# Engineering an antibody Fv against a GYD family protein

The starting design is an antibody Fv that sits across a mostly helical patch of a GYD family protein, with loops from both VH and VL touching the target.

Target sequence: MPHYVALLNWTEQGIRSVKETVKRAENAKAMARKLGGKLDVWYTMGKHDIVSIIEMPSDEAYNKFAVWLGSQGNVRTTTLKAWPQEEMSKIIDGLP

Starting design: VH: EVQLEESGGGLVTPGGSLRLSCAASGYVDSDSLASWVRQTPEKRLEWVAFISDSGLVTSYPDTVKGRFTISRDDAKNTLYLQMSSLQSEDTAMYYCTRLGFKNSIYWGRGTTLTVSS VL: QAVVTQESALTTSPGETVTLTCRSSTGAVTASNVPNWVQEKPDHLFTGLIGATSNRAAGVPVRFSGSLIGGKAALTITGAQTEDEAIYFCALEGATDSVFGGGTKLTVL

A model of the two together, with the target as the first chain:
């Protein structure tokens, strides 16, 4: 199952209503589950406000989730497609 | 191999209260989403309660908001629906549902609630 | 509040392909509505068939498939069988809520 790292920053709307962030994250977890995946949420200090590890059944499913999340208006997302060590090992074994 | 079994239904007079339970047998992912859905005598399905995997978020349609409360006890693999101020339109077969990881979709067998004077 | 509309009844024959549809009063159905399909058989036996538009639940026969067609969610049964005679409900979902259609009675003669 494909993995993604989402780097999130609150929008103006998102930070002004930050007391809702735990409930919003729970809603995001529920939507990800309904789209066939799952996500973890970590609140971070530094350049980004939230970091999530996301599993989705496909890039299309991930994009549907990411667009839905953005449409809520509370975060902006930078996406990194990611490979666990075991999957990366298979890529290394296939190098010319 | 996961089975959901509702219990606690019965006959109640208008204004009464009742608690439904839903026990899961087999191994259910502790981060499953859970809901209650009812089927009316007219055979229509209506969602009536939702609870997130952590229990921090619950949601209800306006028709039952303030009267129904969903809760979960993951140590017992049990979902509850506390109903109060019951009315005749609450008469239905009540089902619990769970949605686990990778589209693990489970429905219970239902328990009947009848609200009648 | 969205109204979800399905055909009230459809008839097919064993071996035929039949498609059930699911429409929203608020506009075209997209993947963001998280359409899903549930089968009801006697006596009150509900089985989840399809989640997230097209994801077949474990143990569901491959003849059941889900898609989006013409702004509607669709359940297609390819090669219908007599045991497929049932009522089929679609639901459209938000993160924490759900709206069911009225159900389609499928008869297989």
């Amino acid at each position: 199952m494909p993995h993604y790292v989402a780097l999130l920053n609150w929008t103006e709307q998102g930070i002004r209503s930050v007391k809702e962030t735990v409930k919003r994250a729970e809603n995001a977890k529920a939507m990800a589950r309904k789209l066939g995946g799952k996500l973890d949420v970590w609140y971070t200090m530094g350049k980004h406000d939230i970091v999530s590890i996301i599993e989705m059944p496909s890039d299309e499913a991930y994009n549907k989730f990411a667009v839905w999340l953005g449409s809520q208006g509370n975060v902006r997302t930078t996406t990194l497609k990611a490979w666990p060590q075991e999957e990366m090992s298979k890529i290394i074994d296939g190098l010319p | 191999e996961v089975q959901l079994e509702e219990s606690g239904g019965g006959l109640v007079t208008p204004g009464g209260s009742l608690r439904l339970s839903c026990a899961a047998s087999g191994y259910v992912d502790s981060d499953s989403l859970a809901s209650w859905v009812r089927q009316t005598p007219e055979k229509r399905l209506e969602w009536v309660a939702f609870i997130s995997d952590s229990g921090l978020v619950t949601s209800y349609p306006d028709t039952v908001k303030g009267r129904f409360t969903i809760s979960r006890d993951d140590a017992k693999n049990t979902l509850y629906l506390q109903m109060s101020s019951l009315q005749s339109e609450d008469t239905a077969m009540y089902y619990c549902t769970r949605l686990g990881f990778k589209n693990s979709i489970y429905w219970g067998r239902g328990t009947t609630l009848t609200v009648s004077s | 509040q969205a109204v979800v509309t399905q055909e009230s009844a459809l008839t097919t024959s064993p071996g035929e392909t039949v498609t059930l549809t699911c429409r929203s009063s608020t506009g075209a159905v997209t993947a963001s509505n998280v359409p899903n399909w549930v089968q009801e058989k006697p006596d009150h036996l509900f089985t989840g068939l399809i989640g997230a538009t097209s994801n077949r639940a474990a143990g569901v026969p491959v003849r059941f498939s889900g898609s989006l067609i013409g702004g509607k969610a669709a359940l297609t049964i390819t090669g219908a069988q007599t045991e497929d005679e049932a009522i089929y409900f679609c639901a459209l979902e938000g993160a924490t809520d759900s709206v069911f259609g009225g159900g389609t009675k499928l008869t297989v003669l």

All structures and outcomes described here are computed predictions, and none has been tested experimentally. Numbering runs sequentially along each chain. Antibody residues are marked VH or VL, and unmarked residues belong to the target.

The Fv straddles the helix carrying the target's Glu26, Arg33 and Lys34. CDR-H2 hydrogen-bonds to Glu26, VH Asp31 forms a salt bridge with Arg33, and CDR-L3 meets Lys34 with a salt bridge and backbone hydrogen bonds. Further out, VH Phe101 lies against Met1, Gly37 and Lys38, while VL Ala31 touches Lys64. Each round mutates the current lead, the best design so far.

## Round 1: VH Ile105Arg/VL Asn33Asp

VH Ile105Arg/VL Asn33Asp probably makes no difference to predicted binding. Neither position, in CDR-H3 and CDR-L1 respectively, makes lasting contact with the target before or after mutation. The new charges find no partner across the interface, and the starting design remains the current lead.

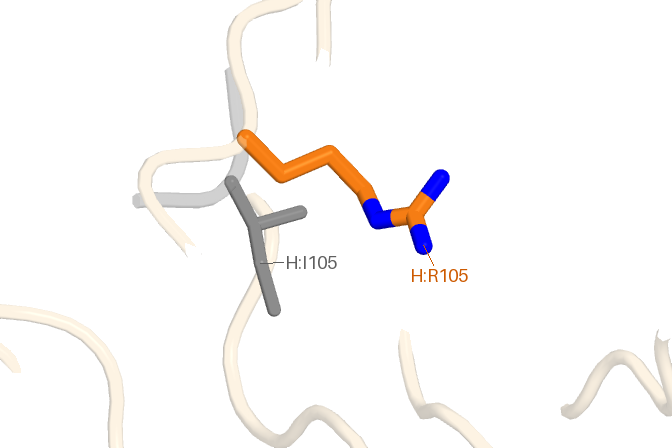
VH Ile105Arg, with no target residue near enough to draw; in all close-ups the old side chain is gray, the new one orange and target residues blue. Throughout, dashed lines are the polar contacts of just the one model drawn; the text goes by what most predictions agree on, which may be fewer bonds.

## Round 2: VH Leu33Ile

With VH Leu33Ile, predicted affinity holds. Both isomers lie against Ala30, Arg33 and Lys34, so this CDR-H1 position appears to accept either branching pattern. Elsewhere, VL Val34 gains contact with Leu35 and VL Asp97 a backbone hydrogen bond to Lys34, without evident benefit. The leucine stays.

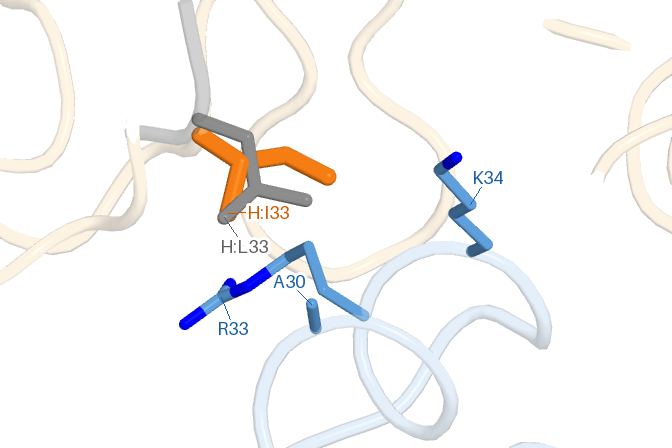
VH Leu33Ile beside the target's Ala30, Arg33 and Lys34.

## Round 3: VL Glu93Asp/Thr96Val

VL Glu93Asp/Thr96Val reinforces the modelled interaction. In CDR-L3, VL Asp93 keeps the glutamate's packing and salt bridge with Lys34 using a shorter side chain. VL Val96, like the threonine, only grazes Asn27 and Lys34, but also brushes Ala30.

A less flexible acid may hold the lysine at lower entropic cost, and exchanging a hydroxyl for a methyl may suit the nonpolar Ala30. Because the mutations arrive together, neither can be credited alone. Both enter the current lead.

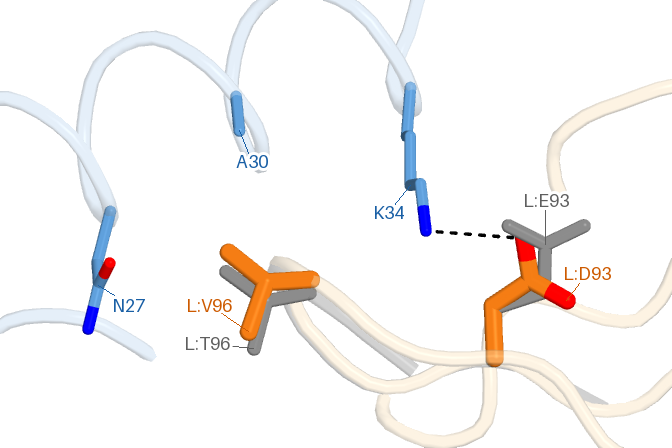
VL Glu93Asp/Thr96Val with the target's Asn27, Ala30 and Lys34.

## Round 4: VH Ser52Ile

Placed in the current lead, VH Ser52Ile shifts predicted binding unfavorably. The CDR-H2 serine hydrogen-bonds to Glu26, whereas isoleucine can only rest against it. Covering a carboxylate while removing one of its polar partners is a likely cost. A salt bridge that VH Asp31 makes with Lys38 in the current lead also disappears, and the mutation is dropped.

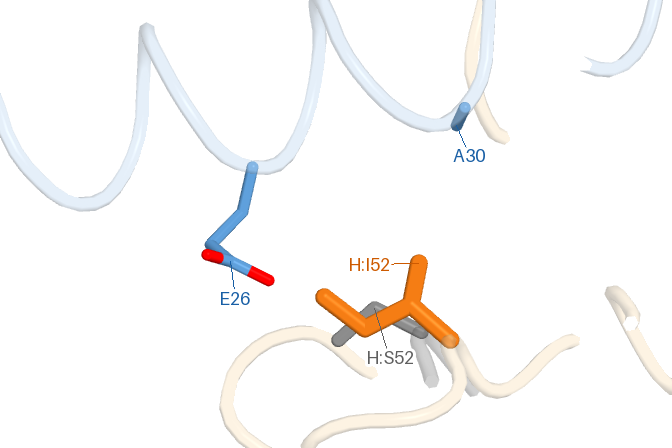
VH Ser52Ile near the target's Glu26 and Ala30.

## Round 5: VH Asp31Trp/Leu99Trp

VH Asp31Trp/Leu99Trp probably impairs binding in the model. VH Trp31 keeps the backbone hydrogen bond to Arg33 and lies against that residue, but forfeits the salt bridges to Arg33 and Lys38. In CDR-H3, VH Trp99 touches Lys34 but loses the leucine's contact with Arg33.

VH Asn103 gains a hydrogen bond to the Lys34 backbone, while VH Phe101 loses Gly37 and Lys38. Lost charge pairing and a loop disturbed by bulk are both plausible causes, and neither mutation is kept.

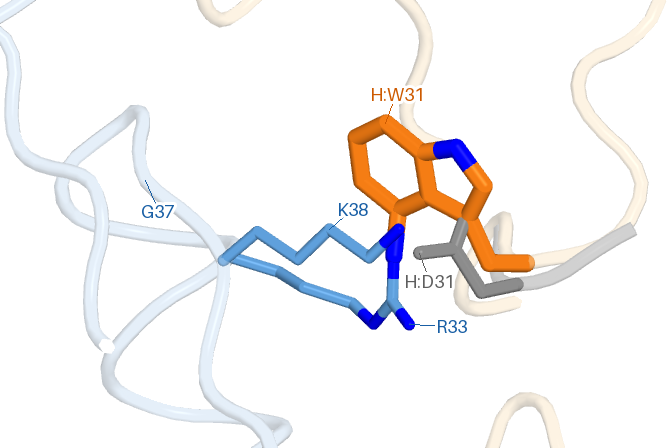
VH Asp31Trp with the target's Arg33, Gly37 and Lys38.

## Round 6: VH Leu99Gln

As a result of VH Leu99Gln, predicted affinity decreases. Leucine lies against both Arg33 and Lys34; glutamine retains only Arg33, and VL Val34 also loses touch with Lys34. Although arginine and lysine end in charges, their stems are hydrocarbon, and a polar amide probably covers them less well. The current lead is unchanged.

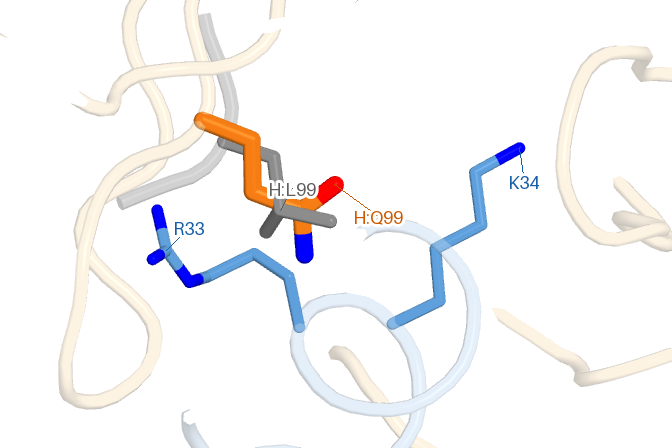
VH Leu99Gln beside the target's Arg33 and Lys34.

## Round 7: VL Ala31Trp

VL Ala31Trp strengthens the predicted interaction. The CDR-L1 alanine reaches only Lys64, but the indole extends along that helical surface to Val67, Trp68 and Ser71 as well. This edge of the interface evidently has room for a large ring, which probably buries nonpolar surface that a methyl group leaves exposed. The mutation joins the current lead.

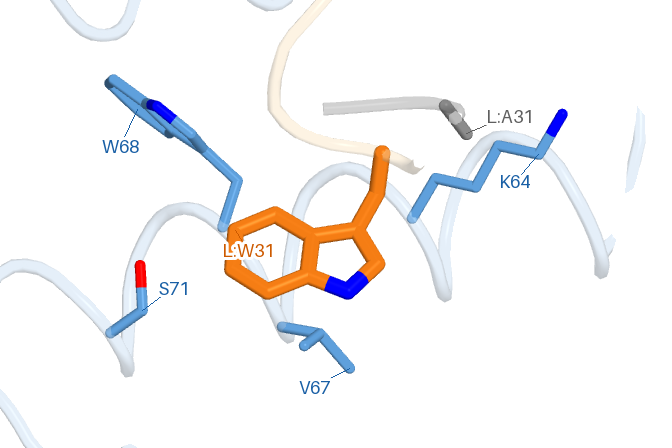
VL Ala31Trp with the target's Lys64, Val67, Trp68 and Ser71.

## Round 8: VL Ala95Ile

Introducing VL Ala95Ile leaves predicted binding about where it was. The CDR-L3 backbone still hydrogen-bonds to Lys34, and the side chain still touches Trp68, but it exchanges Met31 for Asn27. Meanwhile, VL Trp31 loses contact with Trp68. The added bulk seems to redistribute packing without improving it, so alanine is retained.

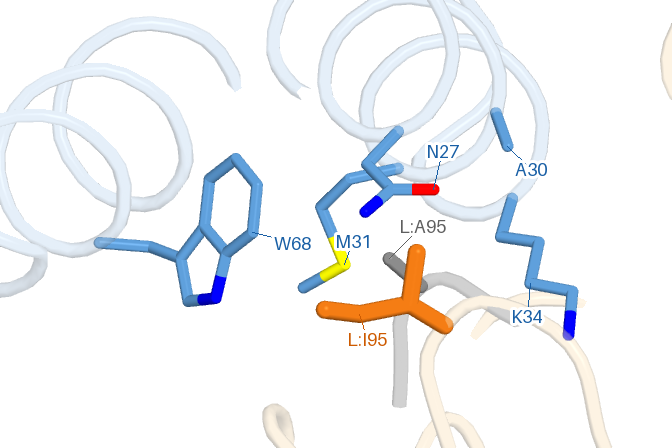
VL Ala95Ile among the target's Asn27, Ala30, Met31, Lys34 and Trp68.

## Round 9: VL Ala95Phe

For VL Ala95Phe, the prediction is a severe impairment. Alanine fits against Met31 and Trp68 while its backbone bonds to Lys34. With phenylalanine, the Fv cannot be placed reliably, so no new contacts can be interpreted. Since isoleucine is tolerated, a reasonable inference is that the rigid ring exceeds the space available. The mutation is discarded.

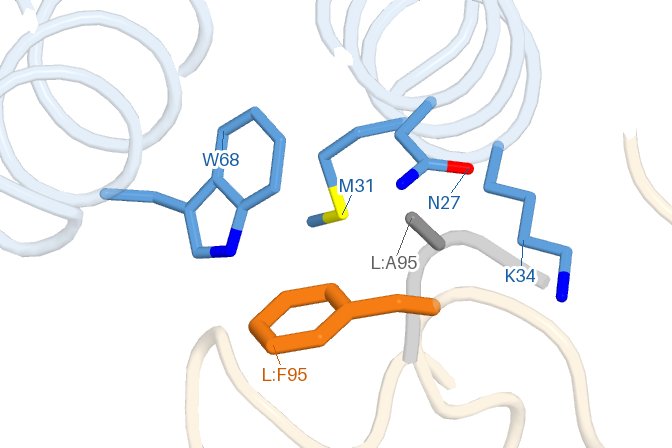
VL Ala95Phe with the target's Asn27, Met31, Lys34 and Trp68.

## Round 10: VH Leu99Thr

With VH Leu99Thr, expected affinity falls. Threonine only skims Arg33 and makes no contact with Lys34. Shorter and more polar than leucine, it seems unable to span the two stems, echoing the loss seen with glutamine. The current lead keeps its leucine.

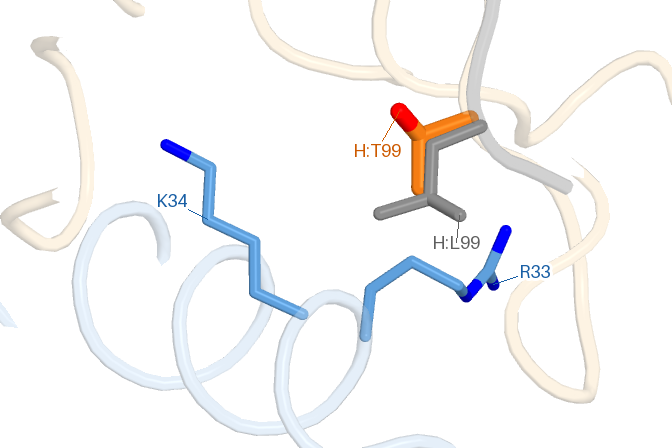
VH Leu99Thr near the target's Arg33 and Lys34.

## Round 11: VH Ser104Lys

Due to VH Ser104Lys, the modelled interaction is reinforced. Neither serine nor lysine at this CDR-H3 position touches the target consistently, so direct contacts do not explain the gain. An effect on loop conformation is possible but unproven. The mutation is carried into the current lead.

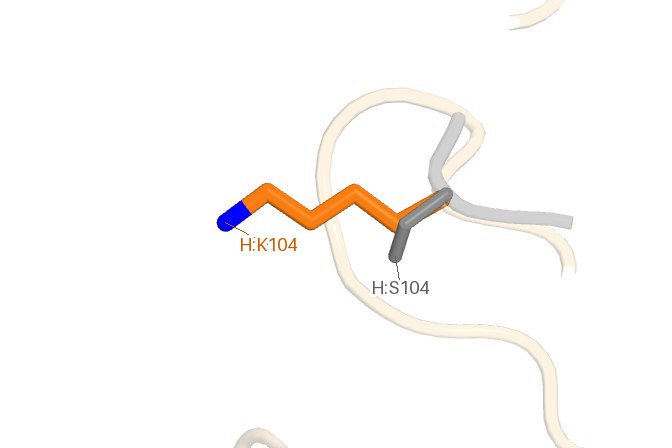
VH Ser104Lys, with no target residue close enough to be shown.

## Round 12: VL Gly94Phe

In the current lead, VL Gly94Phe shifts predicted binding sharply for the worse. The glycine's backbone hydrogen bond to Lys34 vanishes, as does that of VL Asp97, and phenylalanine finds no stable contact in return. Glycine permits close approach and backbone angles that other residues resist, either of which may let CDR-L3 wrap around the lysine. The glycine stays.

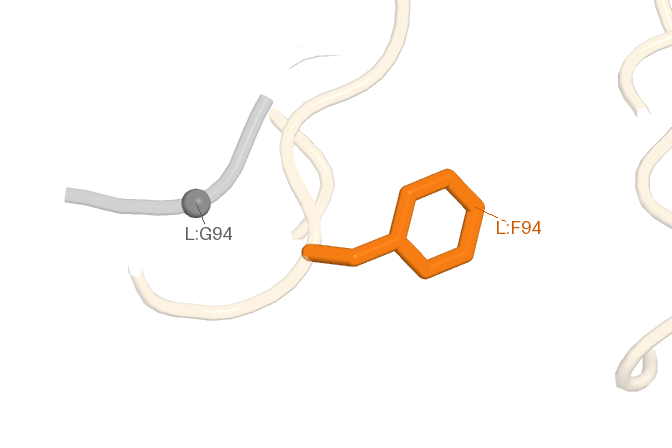
VL Gly94Phe, with the previous Fv superimposed on the new pose and no target residue within drawing range.

## Round 13: VH Ser52Lys/VL Trp31Asp

VH Ser52Lys/VL Trp31Asp is predicted to impair binding greatly. Beforehand, the serine hydrogen-bonds to Glu26 and the tryptophan lies against Lys64 and Trp68. Afterward, the model finds no dependable placement for the Fv.

On paper, each new charge complements a nearby target residue, Glu26 or Lys64. That pairing apparently cannot replace a compact hydrogen bond and a broad aromatic surface, although the share of each mutation is unknown. Both are rejected.

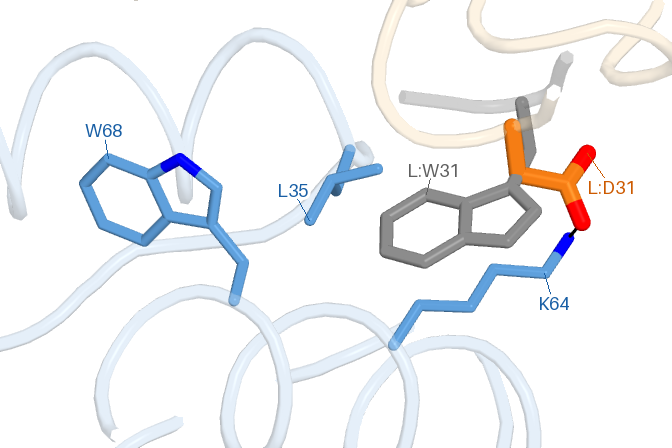
VL Trp31Asp with the target's Leu35, Lys64 and Trp68.

## Round 14: VH Leu99Ile

As a result of VH Leu99Ile, computed affinity declines. Isoleucine preserves both the packing and the backbone hydrogen bond that leucine now makes with Arg33, but loses Lys34. Size and hydrophobicity are essentially unchanged, which points to shape: branching nearer the backbone probably limits the reach. The swap tolerated at VH position 33 is therefore not adopted here.

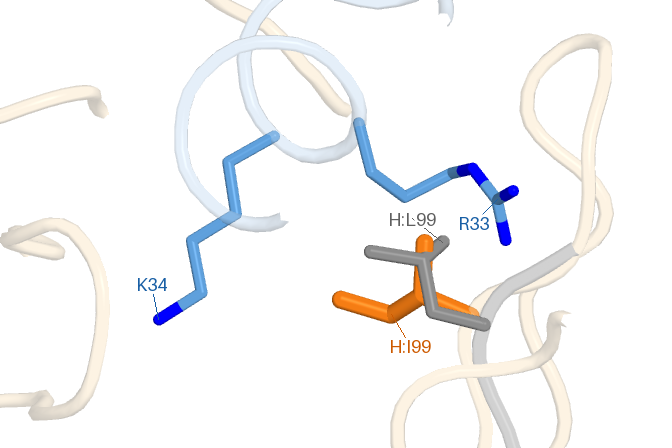
VH Leu99Ile beside the target's Arg33 and Lys34.

## Round 15: VH Phe101Leu/VL Trp31Thr

VH Phe101Leu/VL Trp31Thr strongly undermines the predicted interaction. The CDR-H3 phenylalanine covers Met1, Gly37, Lys38 and Glu55; leucine keeps only Lys38 and picks up Arg33, while neighboring VH Lys102 loses Met1. VL Thr31 retains Lys64 but no longer reaches Trp68.

Shrinking both aromatic residues probably uncovers surface on both flanks of the interface, though their separate effects are unresolved. The current lead stands.

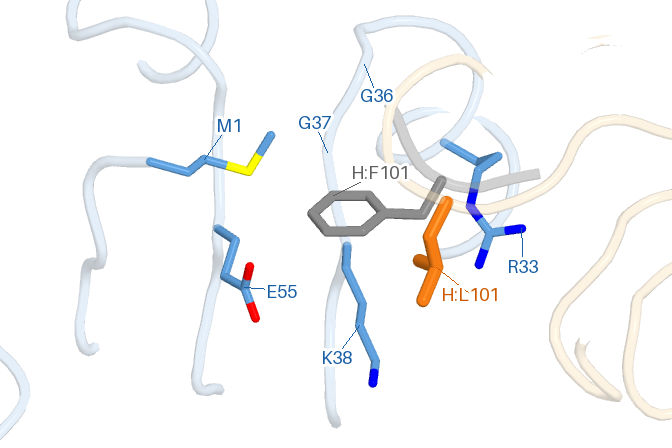
VH Phe101Leu with the target's Met1, Arg33, Gly36, Gly37, Lys38 and Glu55.

## Round 16: VH Leu33Tyr

Placing VH Leu33Tyr in the current lead makes predicted binding much weaker. Tyrosine still touches Ala30 and Arg33 and adds a hydrogen bond to the Lys29 backbone, but gives up Lys34. Leucine and isoleucine both keep that contact, suggesting that a compact aliphatic fit matters more here than an extra polar bond. The mutation is not retained.

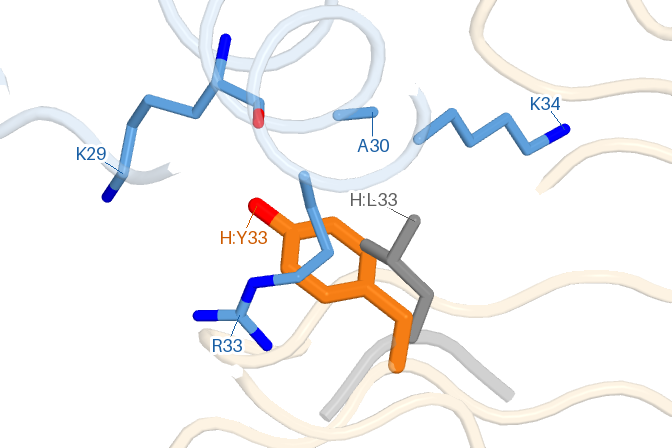
VH Leu33Tyr with the target's Lys29, Ala30, Arg33 and Lys34.

## The final design

The best design combines VH Ser104Lys with VL Ala31Trp/Glu93Asp/Thr96Val. It is predicted to bind far better than the starting design, and its interface is modelled with confidence.

Final design: VH: EVQLEESGGGLVTPGGSLRLSCAASGYVDSDSLASWVRQTPEKRLEWVAFISDSGLVTSYPDTVKGRFTISRDDAKNTLYLQMSSLQSEDTAMYYCTRLGFKNKIYWGRGTTLTVSS VL: QAVVTQESALTTSPGETVTLTCRSSTGAVTWSNVPNWVQEKPDHLFTGLIGATSNRAAGVPVRFSGSLIGGKAALTITGAQTEDEAIYFCALDGAVDSVFGGGTKLTVL

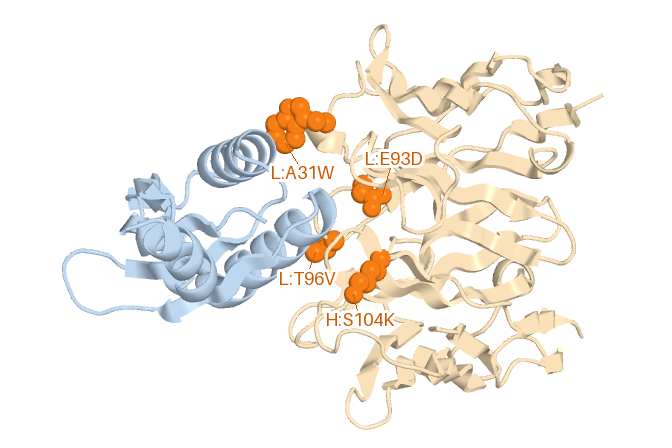
The final complex, with the target pale blue, the Fv pale orange and side chains that differ from the start as orange spheres.

## What the target wants from a binder

The predictions favor a binder that encloses Lys34. CDR-L3 supplies an acid at VL 93, glycine at VL 94 and backbone hydrogen bonds from VL 94, 95 and 97, with alanine or isoleucine fitting at VL 95. The stems of Arg33 and Lys34 suit aliphatic partners: leucine or isoleucine at VH 33, and specifically leucine, among the residues tried, at VH 99.

Around this core, the models favor a small hydrogen-bonding residue at VH 52 for Glu26, and tryptophan at VL 31 against Lys64 and Trp68. They also support keeping the VH Asp31 salt bridge to Arg33 and the VH Phe101 ring over Gly37 and Lys38, though these are only tested in paired mutations. Lysine at VH 104 is favored for reasons the contacts do not reveal.

The predictions argue against aromatic bulk at VH 33, VL 94 and VL 95, polar or beta-branched residues at VH 99, and trading established contacts for charges that merely look complementary. A large ring is favored where it extends the edge of the interface, provided the close fit around Lys34 is preserved.